# An antibody Fv against a DUF4440 domain protein

The target was a bacterial protein containing a DUF4440 domain, a family of unknown function. Its site combined helices, strands and connecting loops, offering both hydrophobic and polar side chains.

Target sequence: MPTPQKTLIDLEKKFWQSMVNQDTDTALEMLSEPSLMVSSHGAMKFDHASYRKMAEQGNMVVTSFELSDVEVVFPNDATAIVTYHVKQAVAPRGDGKKATQQEMNDSSTWVKNGKGWQCVMHTETPAEAAPTKH

Starting Fv: VH: QVQLVESGGGLIQPGGSLRLSCAVSGFSFDFQILTWVRQAPGKGLEWVSVISPNGRIYYADSVVGRFTISRDNSKNTLYLQMNSLRAEDTAVYYCASMEFAPFSSVLEEYWGQGTLVTVSS VL: DIQMTQSPSTLSASVGDRVTITCRASQSVYRYRAWYQQKPGKAPKLLIYDTSNLQSGVPSRFSGSGSGTEFTLTISSLQPDDFATYYCQQRDPSYRYTFGQGTKVDIK

Co-folded model of the target and the binder:
Amino acid sequence: MPTPQKTLIDLEKKFWQSMVNQDTDTALEMLSEPSLMVSSHGAMKFDHASYRKMAEQGNMVVTSFELSDVEVVFPNDATAIVTYHVKQAVAPRGDGKKATQQEMNDSSTWVKNGKGWQCVMHTETPAEAAPTKH
Amino acid sequence: QVQLVESGGGLIQPGGSLRLSCAVSGFSFDFQILTWVRQAPGKGLEWVSVISPNGRIYYADSVVGRFTISRDNSKNTLYLQMNSLRAEDTAVYYCASMEFAPFSSVLEEYWGQGTLVTVSS
Amino acid sequence: DIQMTQSPSTLSASVGDRVTITCRASQSVYRYRAWYQQKPGKAPKLLIYDTSNLQSGVPSRFSGSGSGTEFTLTISSLQPDDFATYYCQQRDPSYRYTFGQGTKVDIK
Repeated sequence: MPTPQKTLIDLEKKFWQSMVNQDTDTALEMLSEPSLMVSSHGAMKFDHASYRKMAEQGNMVVTSFELSDVEVVFPNDATAIVTYHVKQAVAPRGDGKKATQQEMNDSSTWVKNGKGWQCVMHTETPAEAAPTKH
Repeated sequence: QVQLVESGGGLIQPGGSLRLSCAVSGFSFDFQILTWVRQAPGKGLEWVSVISPNGRIYYADSVVGRFTISRDNSKNTLYLQMNSLRAEDTAVYYCASMEFAPFSSVLEEYWGQGTLVTVSS
Repeated sequence: DIQMTQSPSTLSASVGDRVTITCRASQSVYRYRAWYQQKPGKAPKLLIYDTSNLQSGVPSRFSGSGSGTEFTLTISSLQPDDFATYYCQQRDPSYRYTFGQGTKVDIK
């Protein structure tokens, strides 16, 4: 059995992989209804229909990701907060040659219920790129 | 391909009203942050108003109380109702949208080509 | 409200030059910093958002940096396509968005 921490890390990666695979059904299994996204541009509230529409009809797709410095905090047995640094590549749909890479500091809030863990909130802010040997 | 097309500009007398429209195609409209920005002839850019997907609305001081931003998600159209128009409202009015990658802060921003509003006696 | 002041107002430079445009805010602006390019008769084009992130399709010769009250746009090697006017912008959900007054870049 994986540790509770490993379980959340795997869920976070599974969500990112669902975006890369454009597997919206898998993403929605992990999202609460509704869920929140918060960035430097404000907060957005999504229900499952809204997420599907954006993921399948939007002009931008995530093409790759790499998570690092992943930490998990459990305020209680039913709540987890995951934080990490991500290198992500994003491209216009159908035009992978125009992929751009961005480094971000992210967090996700996961809540456990009778159906398992669901992500209720994700935050993402820009990270300053620093040499790995700093 | 994302396209934004403004319409509804024209010549109007001071004190008059106009409604600008911005038709959006090529992506999901419901989850964009939508803005109006204007540019007086030969001048710089001036932000006018913003509406978020959650319905939060903000206005520039120069237009608050006179202009009303709204959106109709069923028609993929953003509106700007302009009342009590003044000469200093003369400008090209652009609509713009910010689209985020799903569950991400990575964004693209798209602009229309603008519609001219001239307020003159 | 936050006032945005760009410098210089105009500049002339040659192809290949390194060009730096500075924007100063009347208050500290954290990550809500953007840069736009506008060519005559065209709509503005976003180059950089959140201080240093390039919008897709923007050449890597463009970069942004800054903190506190001052932030910059740098073009590492000016190209003929870079003739334009550049605007800084701050975006803060708690405050009104504001643009700088613009910097016109003329190619010698």

Structures and binding changes alike came from computer prediction, not the lab. HC and LC mark the antibody's heavy and light chains, each numbered sequentially, and unprefixed residues belong to the target. Each mutant was compared with the parent, the best design up to that point.

At the start, CDR-H3 made most of the contacts. HC F103 lay among F15, L31, Y51, C119 and H122, while HC S104 and HC S105 hydrogen-bonded to E124.

## LC N53Y

LC N53Y produced essentially unaltered predicted binding. In CDR-L2, the asparagine had rested against Q102. Tyrosine also reached M104 and P126 and hydrogen-bonded to the backbone of E103 and A127. Losses elsewhere, including the bond from LC Y32 to the S40 backbone, may have offset these gains. The swap was not kept.

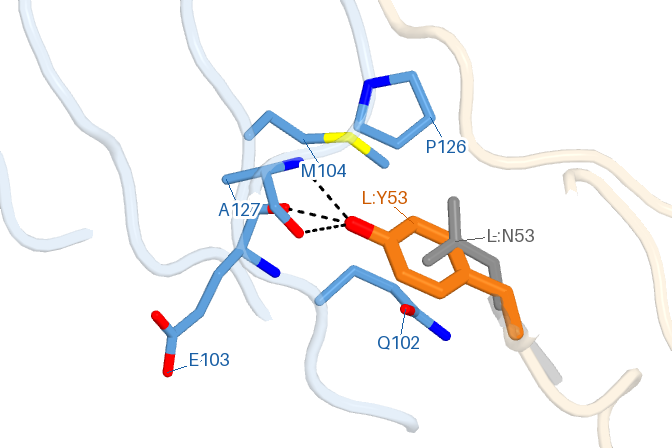
LC N53Y near Q102, M104 and P126, with the old side chain gray, the new one orange and target residues blue. Throughout, dashed lines are the polar contacts of just the one model drawn; the text counts only contacts that most of the models share.

## HC S105R

HC S105R likely disfavored complex formation and was dropped. This CDR-H3 serine had bonded to E124 through both backbone and side chain. Arginine kept the backbone bond, bonded to S40 and lay against M104 and P126, but gave up the side-chain bond to E124. The wider reach apparently could not replace that short polar link.

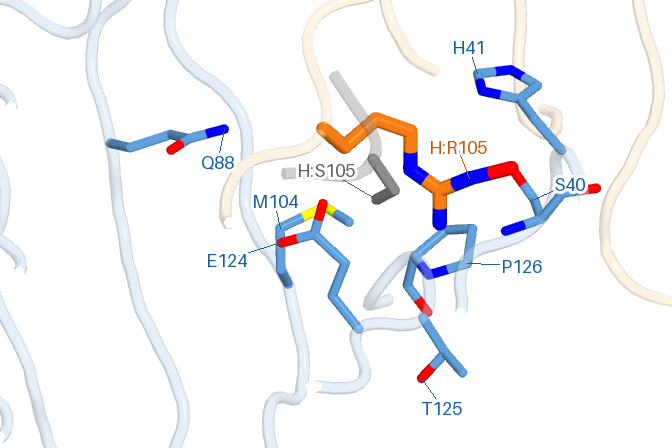
HC S105R with S40, M104, E124 and P126.

## HC F100Y/Y110R

With HC F100Y/Y110R, predicted affinity fell below the parent's, and neither swap was kept. Both lay in CDR-H3. HC Y100 met H41 and M44 just as phenylalanine had, whereas HC R110 only grazed N59, to which tyrosine had hydrogen-bonded. HC S105 also traded its bond to the E124 side chain for one to the backbone. Either polar loss could have mattered, and the two swaps could not be judged separately.

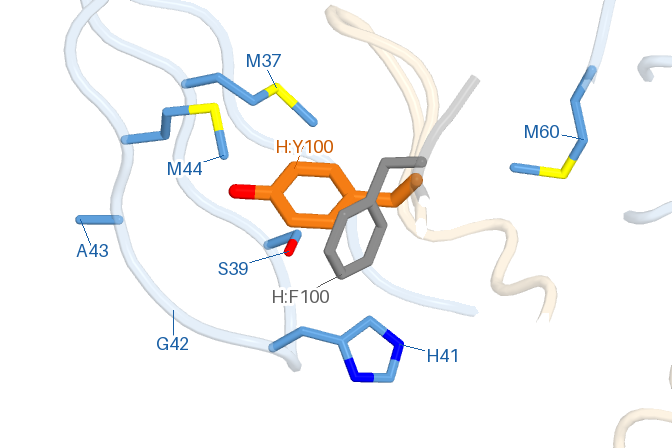
HC F100Y with H41, G42, A43 and M44.

## HC S105K

The HC S105K change hurt predicted binding and was discarded. Lysine replaced serine's hydrogen bonds to E124 with a salt bridge and lay along V62, Q88 and V90. The antibody shifted on the target, and HC A101 lost touch with M60. Charge pairing seemed a poor substitute for a small side chain that fitted.

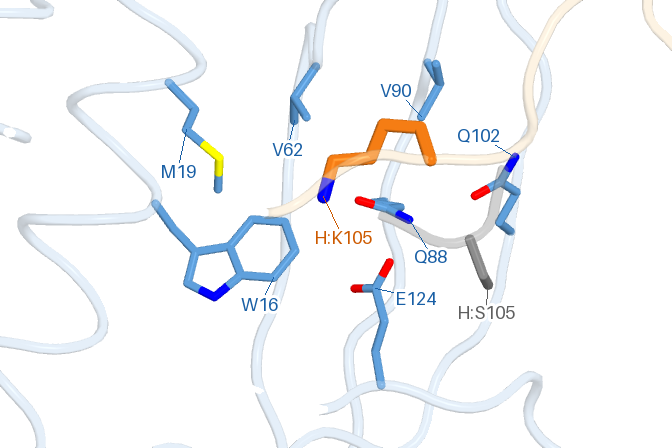
HC S105K with V62, Q88, V90 and E124, the old binder laid onto the new pose.

## HC S28P/E108M

HC S28P/E108M produced tighter predicted binding, and this mutant became the parent. In CDR-H1, serine had touched only K53, while proline extended the contact to M54, Q57 and G58. In CDR-H3, methionine lay against M60 as glutamate had, plausibly a better match for that nonpolar neighbor. HC G26 and HC E99 also gained hydrogen bonds to N59. Neither swap was tested alone, so the credit belonged to the pair.

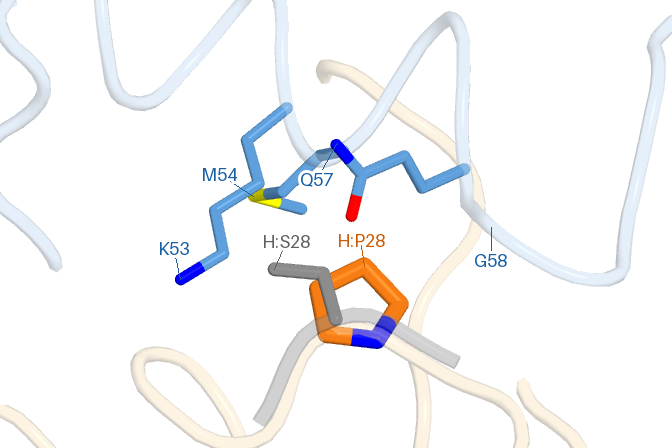
HC S28P with K53, M54, Q57 and G58.

## HC P53F

HC P53F likely favored complex formation and was carried forward. The CDR-H2 proline had reached only M44, but phenylalanine covered G42 and A43 as well. Glycine and alanine leave the backbone exposed, which probably gave the flat ring a surface to rest on.

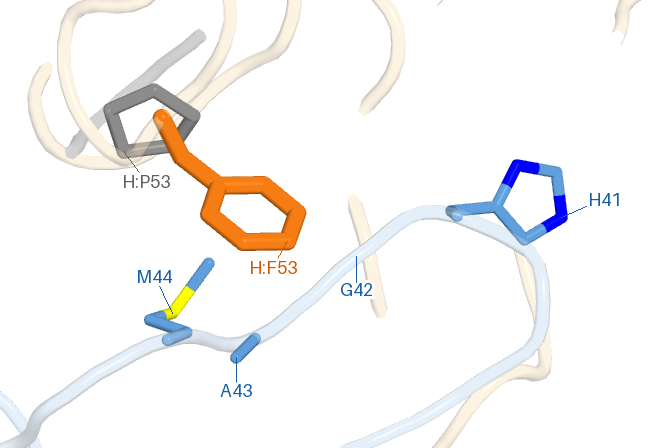
HC P53F with H41, G42, A43 and M44.

## HC F31V

With HC F31V, predicted affinity improved over the parent, and the swap was kept. In CDR-H1, valine retained phenylalanine's contacts with S50 and M54 but gave up M44. HC N54 gained hydrogen bonds to the backbone of A43 and K45, and LC R91 came against H41. Removing the bulky ring may have let the neighboring loop settle closer.

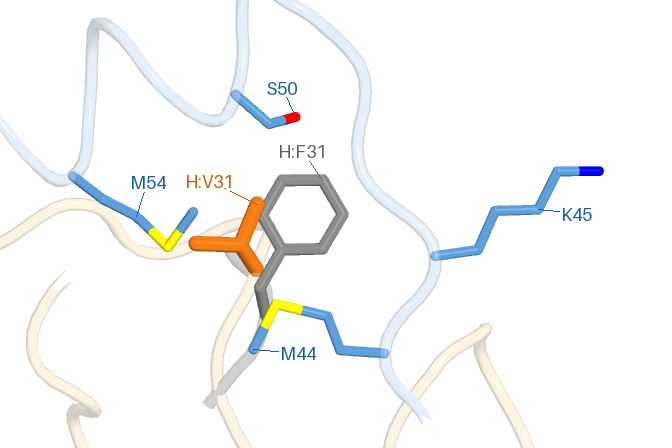
HC F31V with M44, K45, S50 and M54.

## HC F53P/LC N53R

The HC F53P/LC N53R change hurt predicted binding, so the parent stood. Proline shrank the ring's contact with H41 through M44 to M44 alone, and LC Y32 and LC R91 lost H41. Arginine bonded to Q102 and leaned on M104 and P126, which asparagine had hardly reached. The earlier gain from HC P53F made the missing ring the likelier cause, although the arginine was never tested alone.

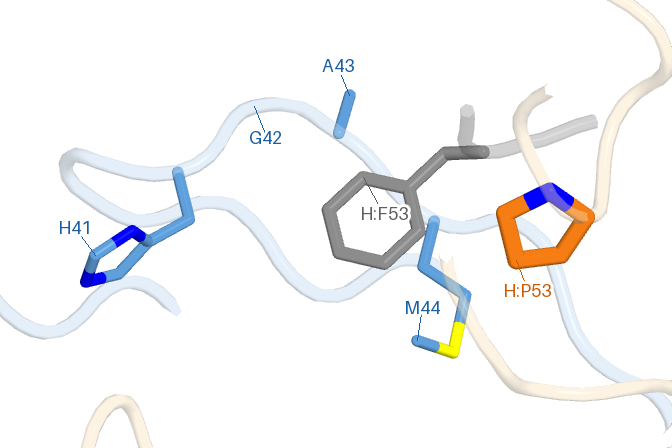
HC F53P with H41, G42, A43 and M44.

## HC V31L

HC V31L produced about the same predicted binding and was not adopted. Leucine exchanged valine's partners, S50 and M54, for M44 and F46, and HC N54 lost its bond to the K45 backbone. The position appeared to accept either aliphatic side chain, even with different contacts.

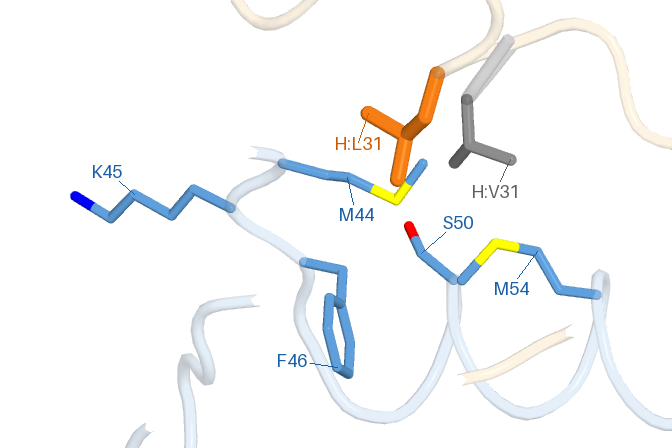
HC V31L with M44, F46, S50 and M54.

## HC E99W/LC N53Y

HC E99W/LC N53Y likely disfavored complex formation by a wide margin and was rejected. The CDR-H3 glutamate had lain along G58, N59 and M60, bonding to both the backbone and side chain of N59. Tryptophan touched M54 and G58 but made neither bond, and HC G26 lost its own bond to N59. LC Y53 again spread over Q102, M104 and P126. Since that swap had been neutral on the starting design, the tryptophan probably did the damage by dismantling the network around N59.

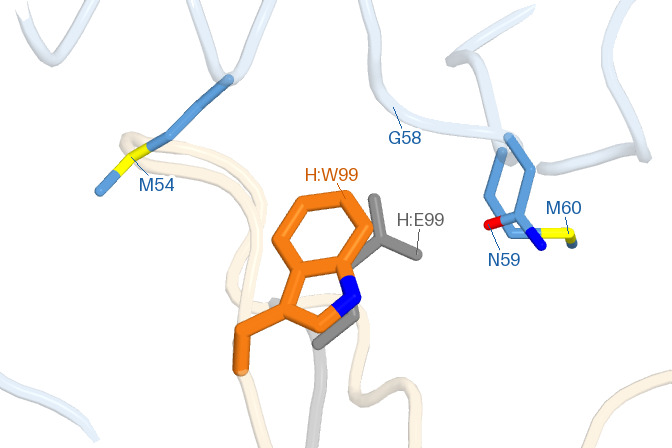
HC E99W with M54, G58, N59 and M60.

## HC V106A

With HC V106A, predicted affinity stayed near the parent's, and valine was retained. At this CDR-H3 position, alanine still touched V90 but no longer Q102. New hydrogen bonds, from HC S104 to Q88 and from LC Y49 to Q102, may have made up the difference.

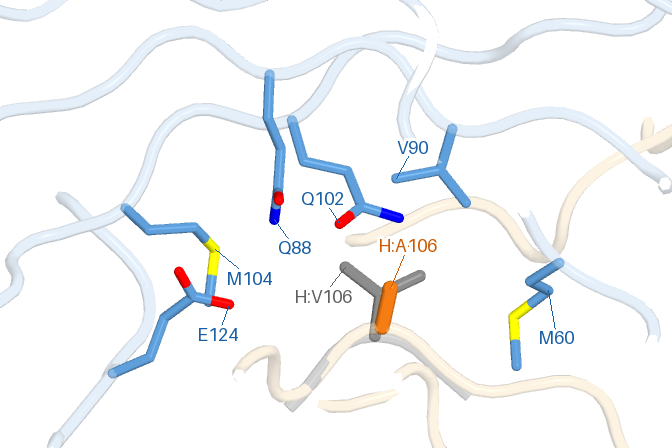
HC V106A with Q88, V90 and Q102.

## HC S105R on the later parent

The HC S105R change hurt predicted binding in this background too, and was dropped. Arginine bonded to Q102 and lay against M104 and P126, but serine's side-chain bond to E124 vanished, as did the bond from HC S104. HC F103 also lost C119, suggesting that the long side chain disturbed the seating of the loop.

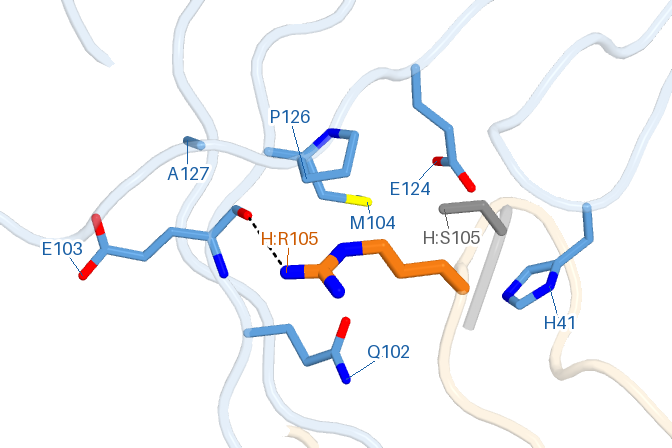
HC S105R with Q102, M104, E124 and P126.

## HC S105I

HC S105I produced weaker predicted binding and was set aside. Isoleucine kept the backbone bond to E124 and added contacts with M37 and S39, while HC L107 lost H41. Lacking a hydroxyl, it placed hydrocarbon beside the E124 carboxylate, probably a poor exchange.

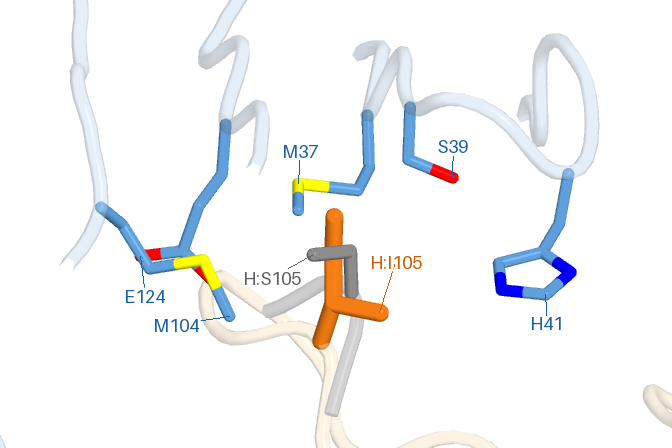
HC S105I with M37, S39 and E124.

## HC S105N

HC S105N likely disfavored complex formation and was not kept. Asparagine turned to S39 and S40, hydrogen-bonding to the latter and abandoning E124. Polarity alone thus seemed insufficient. Every replacement tried here was larger than serine, and none reproduced its pairing of backbone and side-chain bonds to E124.

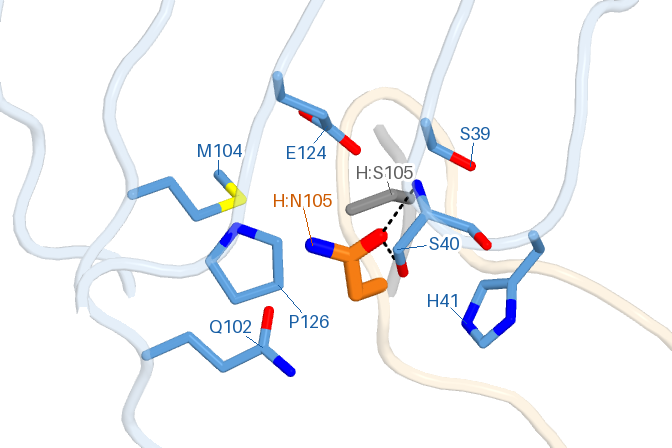
HC S105N with S39, S40 and E124.

## The resulting design

The best design carried HC S28P/F31V/P53F/E108M and an unchanged light chain. Its interface was modelled with confidence, and its predicted binding was far better than at the start.

Final Fv: VH: QVQLVESGGGLIQPGGSLRLSCAVSGFPFDVQILTWVRQAPGKGLEWVSVISFNGRIYYADSVVGRFTISRDNSKNTLYLQMNSLRAEDTAVYYCASMEFAPFSSVLMEYWGQGTLVTVSS VL: DIQMTQSPSTLSASVGDRVTITCRASQSVYRYRAWYQQKPGKAPKLLIYDTSNLQSGVPSRFSGSGSGTEFTLTISSLQPDDFATYYCQQRDPSYRYTFGQGTKVDIK

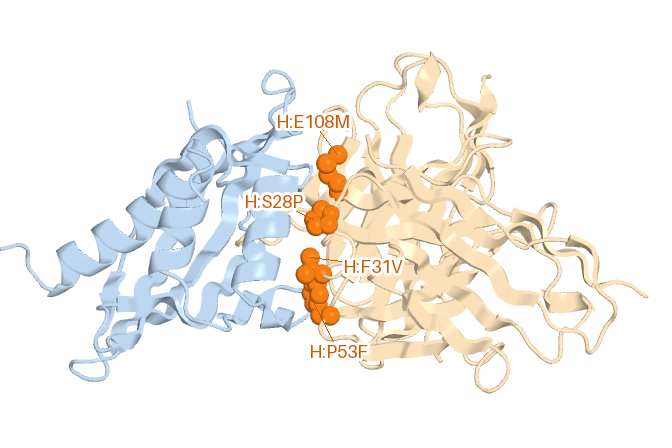
The whole final complex, with the target pale blue, the binder pale orange and side chains that differ from the start as orange spheres.

## What the target wanted

The predictions favored a CDR-H3 held by polar anchors, with serine at HC 105 for E124 and glutamate at HC 99 for N59. HC F103 sat against F15, M19, C119 and H122, and LC D50 bonded to S40 and H41, though neither was varied.

Around this core, the predictions favored an aromatic ring at HC 53 over H41 through M44, and valine or leucine at HC 31. Proline at HC 28, beside K53 and G58, and methionine at HC 108, against M60, were favored as a pair. HC 106 tolerated alanine, and added contacts from tyrosine at LC 53 brought no predicted gain.

They argued against larger side chains at HC 105, whether charged, polar or hydrophobic, against HC F100Y/Y110R together, and probably against tryptophan at HC 99. New contacts generally did not repay the loss of hydrogen bonds to E124 or N59.